User: My target is a twin-arginine translocation pathway signal protein from Rhodobacterales, and my binder is a nanobody.

Target: MQRRHVLGLVSAGMLALGWPVAAQPTQMNAAEITALLSGNTIVGSWSGTDYQQYFAADGSTVYMLGDGRRDDGQWRVNAETNDYESWWRSTGWTPYAMVRTEAGGYAWINGDRLEPFEILNGRQIE

Starting nanobody: DVQLVESGGGLVQPGGSLRLSCVASGFTIGYAYVGWVRQAPGKGLEWVSYIRFGNKTSYADSVEGRFAISRDNAKNTLYLQMNRLKPEDTAVYYCAKEYRPFGPFITRSRVIAGQGTQVTVSS

Backbone model:
């Protein structure tokens, strides 16, 4: 005696969307951002330009392009807004949102784009 | 293909109100840096308001307290509620998104805007 369940037919009129609506990045809070960055180096791209950046626990930071150009700046995290903020002579203090991606990685928000980066432990640039 | 389509402009008396809409396509407005830029007759472009990730808003001093920016992520639409309109608010209003600078060397921003909607405030 066989027991089998026959699955119902999928009609051609069923408009199943392949993209989940709830797939949005999650904003990180100030404590999470600080714990991720302090004492570490990130490697990423912004608007197609690759970079590395080291974040010292004392609020200093070093930014380096792949061609060796580098500059020193400052960084902080604003606990009221949950923004990462950095200071450079060229821009002054500027805020950014950091998010966790659906894949479990990290990214900056740039306009309508996610700008992913990787964390490297410790100082990886001079 | 990115598009921004503004609507809701028109002629209104001083003290009146208008609500501008901007329907976005080709990107998700919910976490973008988007806002409103206006150009008055014979003047340059002026940022009026923007909204960024986490619903953080900013306003030009000339409109703060009178205008309110918002968005509806389900409709992929940006709004500008304009109250207590003045003749000085007469302009073409553009919905715009911005790619921002980052670090000491990536210093250029890029702004993409729609076709604009005319707002005229006169008696």
């Amino acid at each position: 005696m066989q027991r089998r369940h026959v699955l119902g037919l999928v009609s051609a009129g069923m408009l199943a969307l392949g993209w989940p609506v709830a797939a949005q990045p999650t904003q990180m809070n100030a404590a999470e951002i600080t714990a991720l960055l302090s004492g570490n180096t990130i490697v990423g791209s912004w608007s197609g330009t690759d970079y590395q950046q080291y974040f010292a626990a004392d609020g200093s930071t070093v930014y380096m392009l792949g061609d060796g150009r580098r500059d020193d700046g400052q960084w902080r995290v604003n606990a009221e807004t949950n923004d990462y903020e950095s200071w450079w002579r060229s821009t002054g203090w500027t805020p950014y949102a950091m998010v966790r991606t659906e894949a479990g990685g990290y990214a900056w928000i740039n306009g309508d784009r996610l700008e992913p980066f990787e964390i490297l432990n410790g100082r990886q640039i001079e | 293909d990115v598009q921004l389509v503004e609507s809701g402009g028109g002629l209104v008396q001083p003290g009146g109100s208008l609500r501008l809409s901007c329907v976005a396509s080709g990107f998700t407005i919910g976490y973008a840096y988007v806002g409103w830029v206006r150009q008055a007759p014979g003047k340059g472009l002026e940022w009026v308001s923007y909204i960024r990730f986490g619903n953080k808003t900013s306003y030009a001093d000339s409109v703060e307290g009178r205008f309110a920016i918002s968005r509806d992520n389900a409709k992929n639409t940006l709004y500008l509620q304009m109250n207590r309109l003045k003749p000085e608010d007469t302009a073409v209003y553009y919905c715009a998104k911005e790619y921002r600078p980052f670090g000491p060397f990536i210093t250029r921003s890029r702004v993409i805007a729609g076709q604009g909607t005319q707002v005229t405030v006169s008696s």

What is the site like?

Expert: It consists mostly of strands, rich in aromatics such as the target's W46, Y63 and Y96, with acidic groups at D83 and, in a loop, D112. Numbering runs sequentially along each chain and follows no antibody scheme. All structures and changes in binding here are computed predictions, not measurements.

User: What does F53H/F102L do to the nanobody?

Expert: It is predicted to be harmless but no help, so the start remains the baseline. Binder H53 hydrogen-bonds to target Q27 but gives up V99. L102 reaches the same aromatic pocket as the phenylalanine, formed by target W46, Y51, Y63, Y96 and W108. The pose shifts, and binder R100 loses its hydrogen bonds to target P95 and N110.

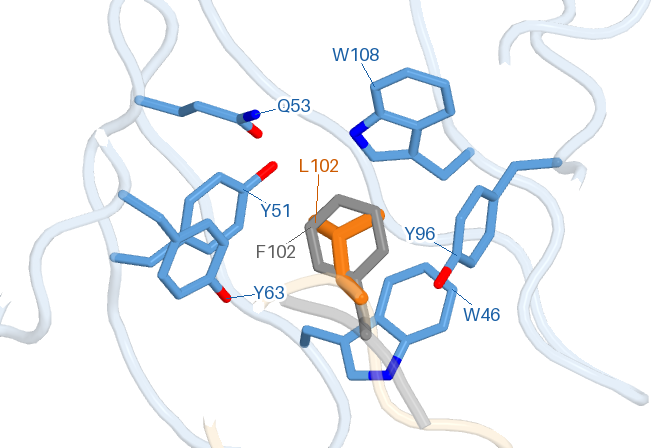
F102L is shown with the old side chain gray, the new one orange, and target residues including W46, Y63 and Y96 blue. These views use one predicted model apiece and draw its polar contacts as dashes; the text follows the consensus of the predictions, so the two can differ.

User: What about Y33V/G103M?

Expert: This variant is predicted to bind worse, and it cannot be placed reliably on the target. In the baseline, binder Y33 grazes target G111, while G103 lies close to target Y63, W88 and Y96. Methionine may crowd that space, though either mutation could be responsible.

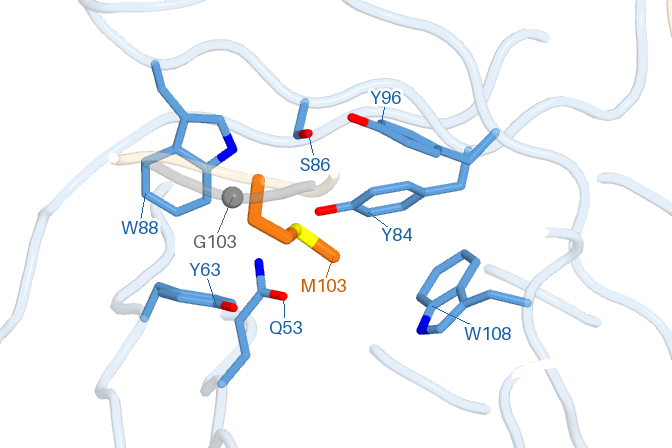
G103M appears among target Y63, W88 and Y96.

User: And F53Y/F105P?

Expert: The pair is predicted to be harmful, with no dependable pose to inspect. Binder F53 ordinarily rests against target Q27, A97, V99 and I109, a largely nonpolar patch that may not suit a hydroxyl. Proline at 105 restricts the backbone and removes a ring that covers target Y63, L65, R69 and R70.

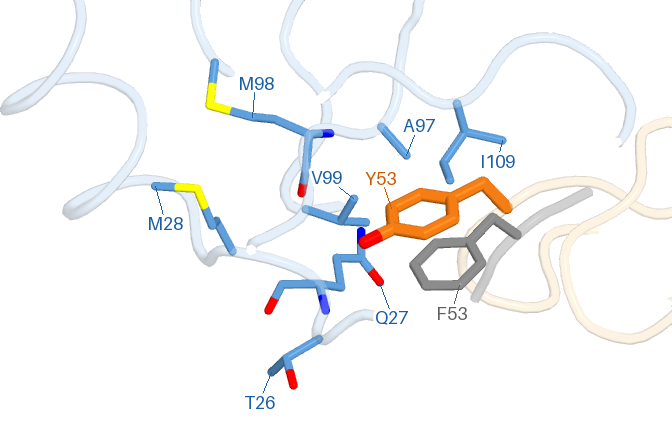
F53Y is laid onto the baseline pose beside target Q27, A97, V99 and I109.

User: How does R52E/G103R fare?

Expert: It is predicted to bind worse. Binder R52 forms a salt bridge with target D83, which glutamate would probably repel, and arginine adds bulk and charge at 103. Both explanations are inferences, since the variant's placement is uncertain.

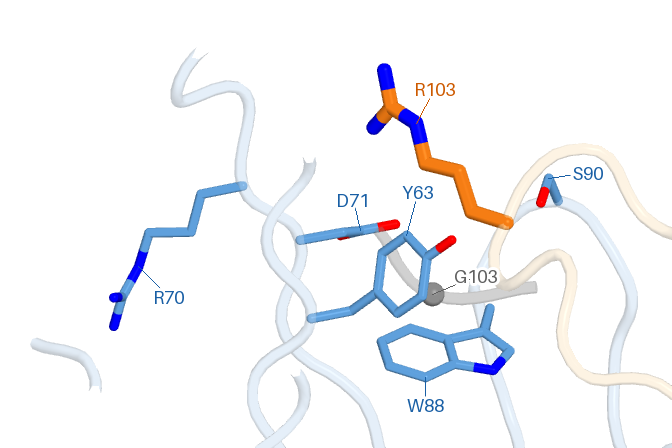
G103R is drawn with target Y63, R70, D71 and W88.

User: What happens with T28I/R100P?

Expert: Predicted binding is about the same, and the baseline stays. Neither residue at binder position 28 holds a steady contact. Proline at 100 loses the hydrogen bonds to target W46, P95 and N110, but in the shifted pose binder A32 gains a backbone hydrogen bond with target G111, which may compensate.

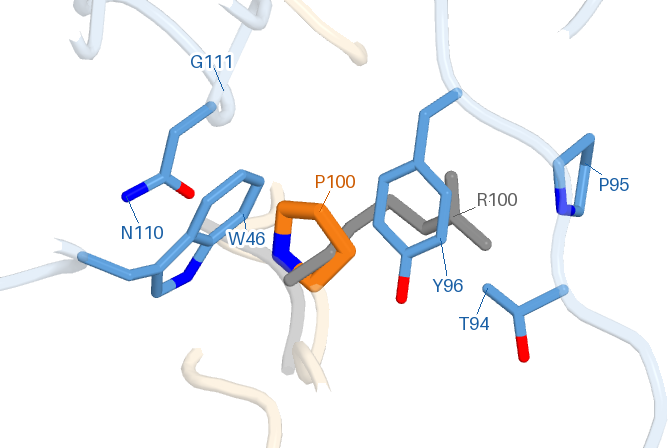
R100P is shown near target W46, P95 and N110.

User: What about R52M/K56Y/G103W?

Expert: Together they are predicted to be harmful. Binder R52 and K56 both pair with target D83 in the baseline, and this variant removes both charges while putting the largest side chain at 103. No reliable pose emerges to distinguish lost attraction from crowding.

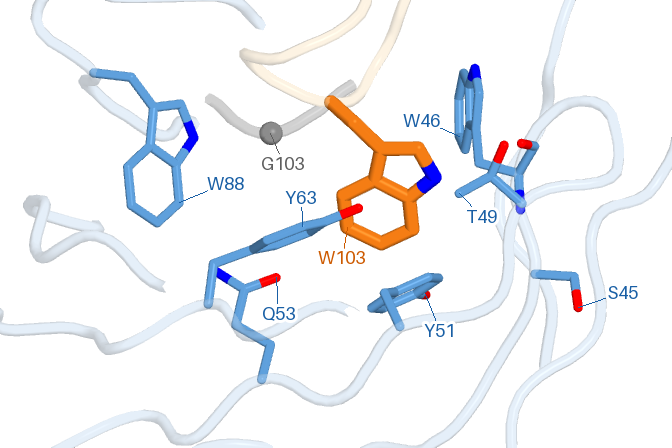
G103W is overlaid on the baseline pose with target W46, Y51, Y63 and W88.

User: And R100N/P101I?

Expert: The variant is predicted to bind worse, and its pose is unresolved. In the baseline, the backbone of binder R100 hydrogen-bonds to target W46 and N110, and that of P101 to target Y96. Since position 100 tolerates proline, losing the rigidity of P101 is a plausible cause, although asparagine could also contribute.

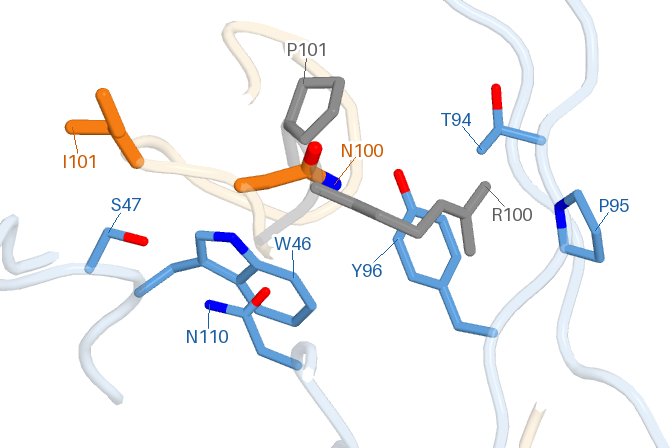
R100N/P101I is laid onto the baseline pose near target W46, Y96 and N110.

User: What does A32Q/R52K/E98Y do?

Expert: It is predicted to be neutral and is not kept. Binder Q32 loses alanine's contact with target D112, K52 fails to keep the bridge to target D83, and Y98 has no steady partner. As the pose moves, binder F53, R100 and F102 pick up target P95, Y96 and Y84, respectively, perhaps offsetting those losses.

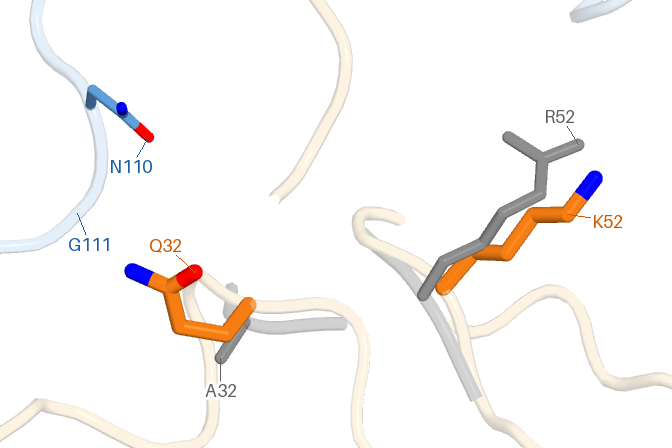
A32Q/R52K is shown by target N110 and G111, with the old binder laid onto the new pose.

User: How about G26H/F102M?

Expert: This variant is predicted to bind better and becomes the baseline. The flexible, nonpolar M102 keeps target W46, Y96 and W108, exchanging Y51 and Y63 for Y84. Binder H26 has no consistent contact here, and binder I106 leaves target T49. The contacts do not clearly explain the gain.

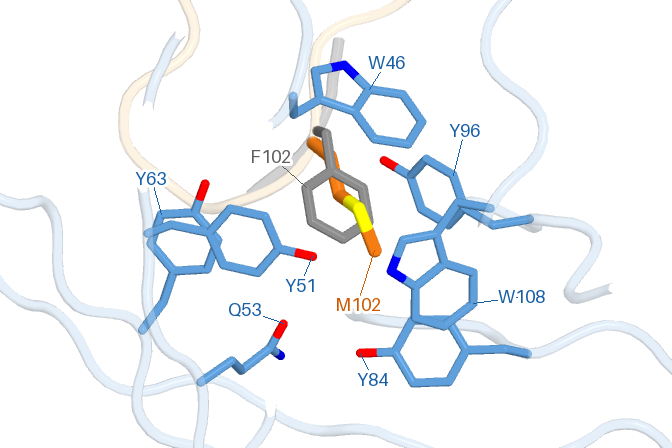
F102M sits among target W46, Y84, Y96 and W108.

User: From there, what does M102F/V111I do?

Expert: It is predicted to be helpful, and both mutations carry forward. The restored F102 ring regains target Y51 and Y63 while leaving Y84, and binder I106 returns to target T49. Binder I111, like the valine, makes no lasting contact, so any effect is probably indirect. The ring may fill the pocket more fully, but neither mutation is tested alone.

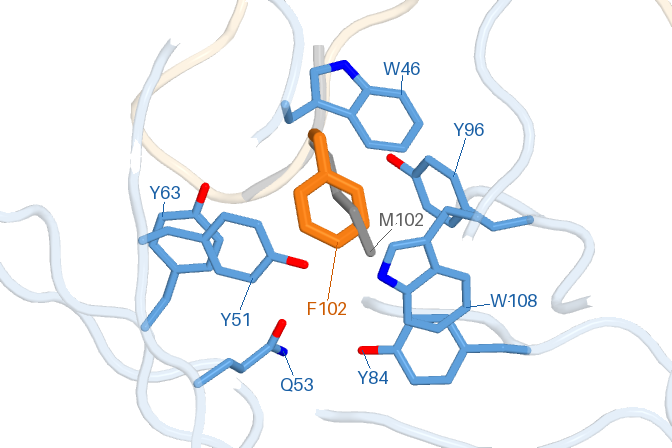
M102F is drawn with target W46, Y51, Y63 and Y84.

User: What about Y31L/R110E?

Expert: It is predicted to bind worse. In this baseline, binder Y31 spans target P25, I109 and L114, whereas the shorter leucine reaches only P25. Binder Y33 and E98 also lose their backbone hydrogen bonds with target G111. Binder position 110 has no steady partner either way, which points tentatively to Y31L.

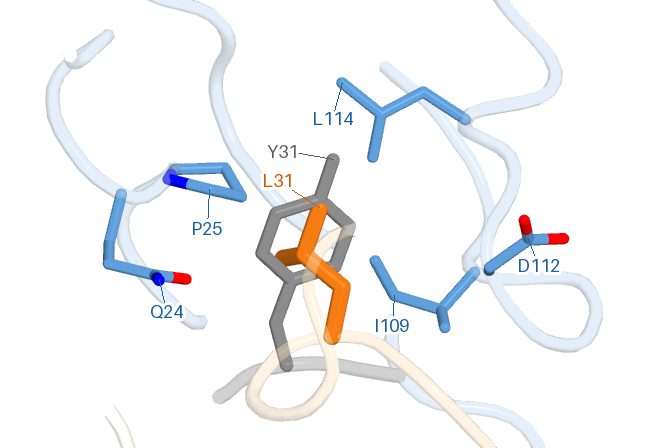
Y31L is shown beside target P25, I109 and L114.

User: And H26G/Y31L/R110E?

Expert: This combination is predicted to bind far worse. Binder L31 again reaches only target P25, and the same bonds to target G111 disappear. In addition, binder H26 leans on target W19 in the current baseline, a contact glycine cannot keep. Only H26G separates this variant from the previous one, so the larger drop suggests that the histidine matters.

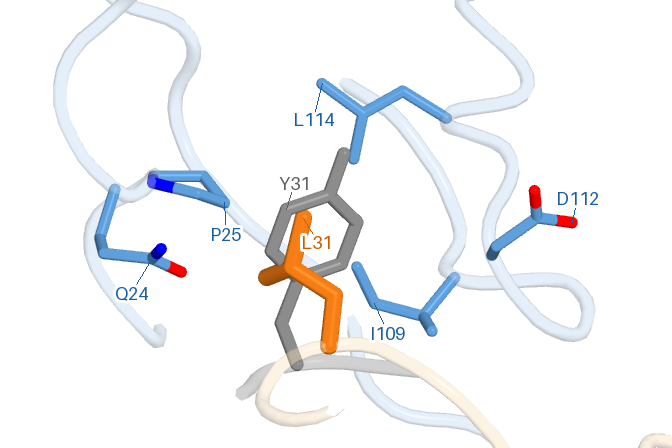
Y31L, within H26G/Y31L/R110E, appears with target P25, I109 and L114.

User: What about just H26G/Y31L?

Expert: That is also predicted to be very harmful, and no trustworthy pose results. The binder gives up the histidine that meets target W19 and the tyrosine that reaches target I109 and L114. The penalty is large with either arginine or glutamate at binder position 110, so it does not depend on R110E.

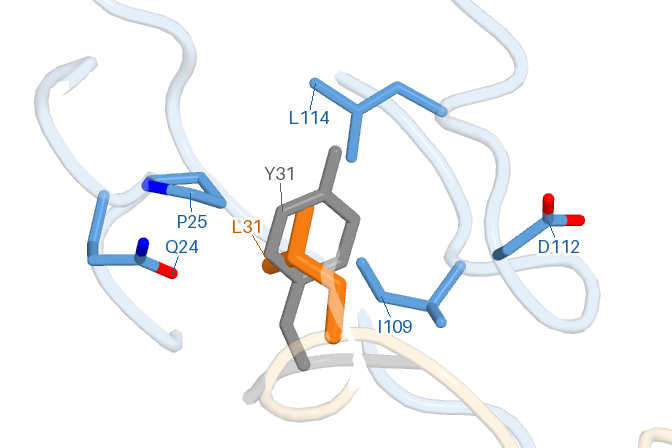
Y31L, within H26G/Y31L, is drawn near target P25, I109 and L114.

User: How does Y33L/R108E/R110E fare?

Expert: It is predicted to bind better, making it the new baseline. Binder L33 only brushes target G111, E110 skims target R113, and E108 has no stable contact. Binder K56 gains packing against target D83, as does T107 against target T91, although the backbone bonds from positions 33 and 98 to target G111 are lost. Replacing arginines with glutamates might ease repulsion near target R113, but the contacts do not single out a cause.

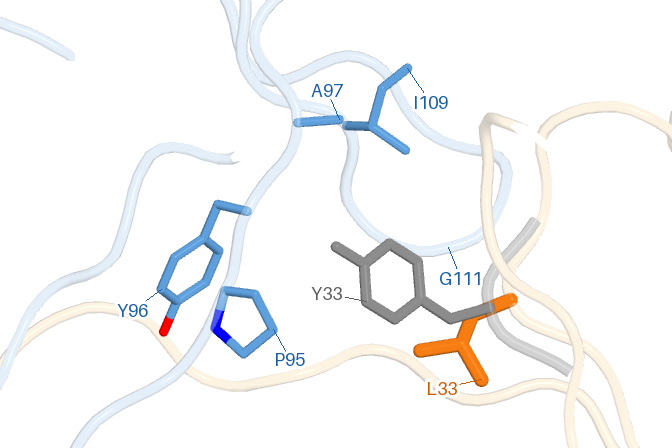
Y33L is shown with target P95, I109 and G111.

User: What does L33Y/P104F do?

Expert: The pair is predicted to bind much worse, with no well-defined pose. In the baseline, binder P104 nestles against target Y63, D71 and W88, and its backbone hydrogen-bonds to target S90. Phenylalanine may both crowd this spot and loosen the loop. Earlier baselines accommodate Y33, so P104F is the likelier disruption, though the reversion may cost something too.

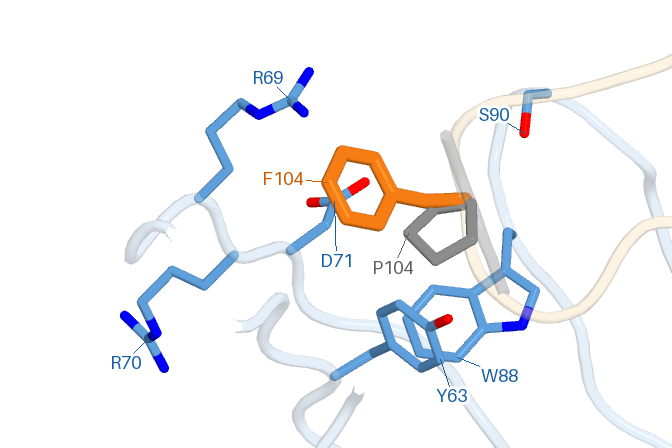
P104F appears beside target Y63, D71, W88 and S90.

User: And F53L/G103Y?

Expert: These mutations are predicted to be strongly harmful. Binder L53 keeps target Q27 but loses the nonpolar A97, V99 and I109. Y103 finds target W46, T49, Y63 and L65, yet the pose shifts and binder K56 stops packing against target D83. The added contacts may come at the expense of the overall fit.

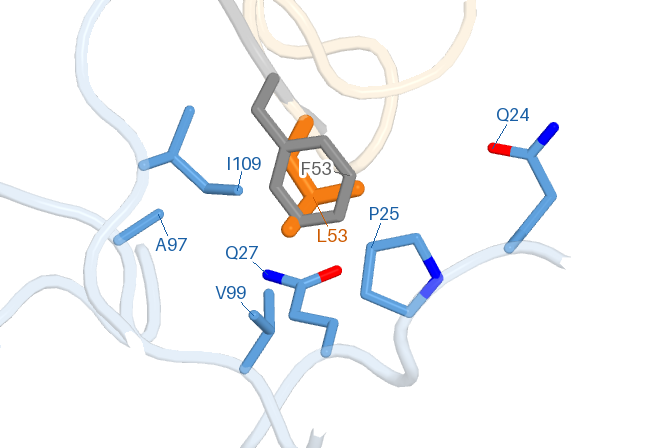
F53L is drawn with target Q27, A97, V99 and I109.

User: Which design comes out best overall?

Expert: The one carrying G26H/Y33L/R108E/R110E/V111I. It is predicted to bind far better than the start, with moderate confidence in the modelled interface.

Final nanobody: DVQLVESGGGLVQPGGSLRLSCVASHFTIGYALVGWVRQAPGKGLEWVSYIRFGNKTSYADSVEGRFAISRDNAKNTLYLQMNRLKPEDTAVYYCAKEYRPFGPFITESEIIAGQGTQVTVSS

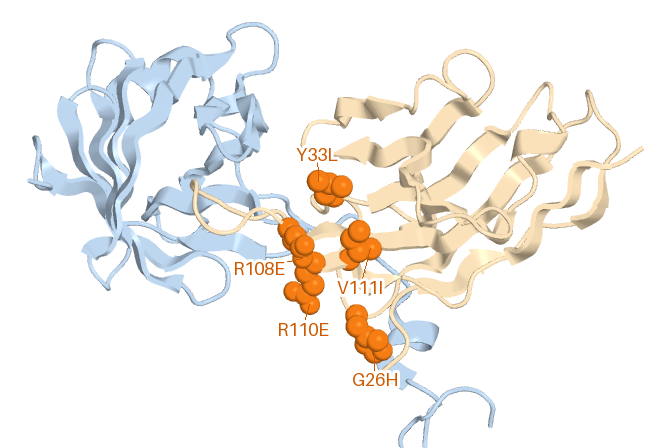
The whole complex shows the target in pale blue and the binder in pale orange, with side chains that differ from the start as orange spheres.

User: What does this target want from a binder?

Expert: The predictions favor a loop that lays nonpolar side chains on the target's aromatic strands. Binder F102 occupies the pocket around target W46 and Y96, where leucine and methionine also fit, and F105 covers target Y63 and L65. Between and beside them, binder P101, G103 and P104 appear to set the loop's shape.

Around that core, they favor rings at binder H26, Y31 and F53. Positive side chains meet the acids, with binder R52 and K56 at target D83, and binder K97 at target D112, which also hydrogen-bonds to binder Y99. Leucine at binder position 33 and glutamates at 108 and 110 are favored as a group.

They argue against bulk at binder position 103, replacing either proline, shrinking Y31 or F53 to leucine, and reversing or wholly removing the positive charge facing target D83. Those cautions all come from combined mutations, so each remains an inference.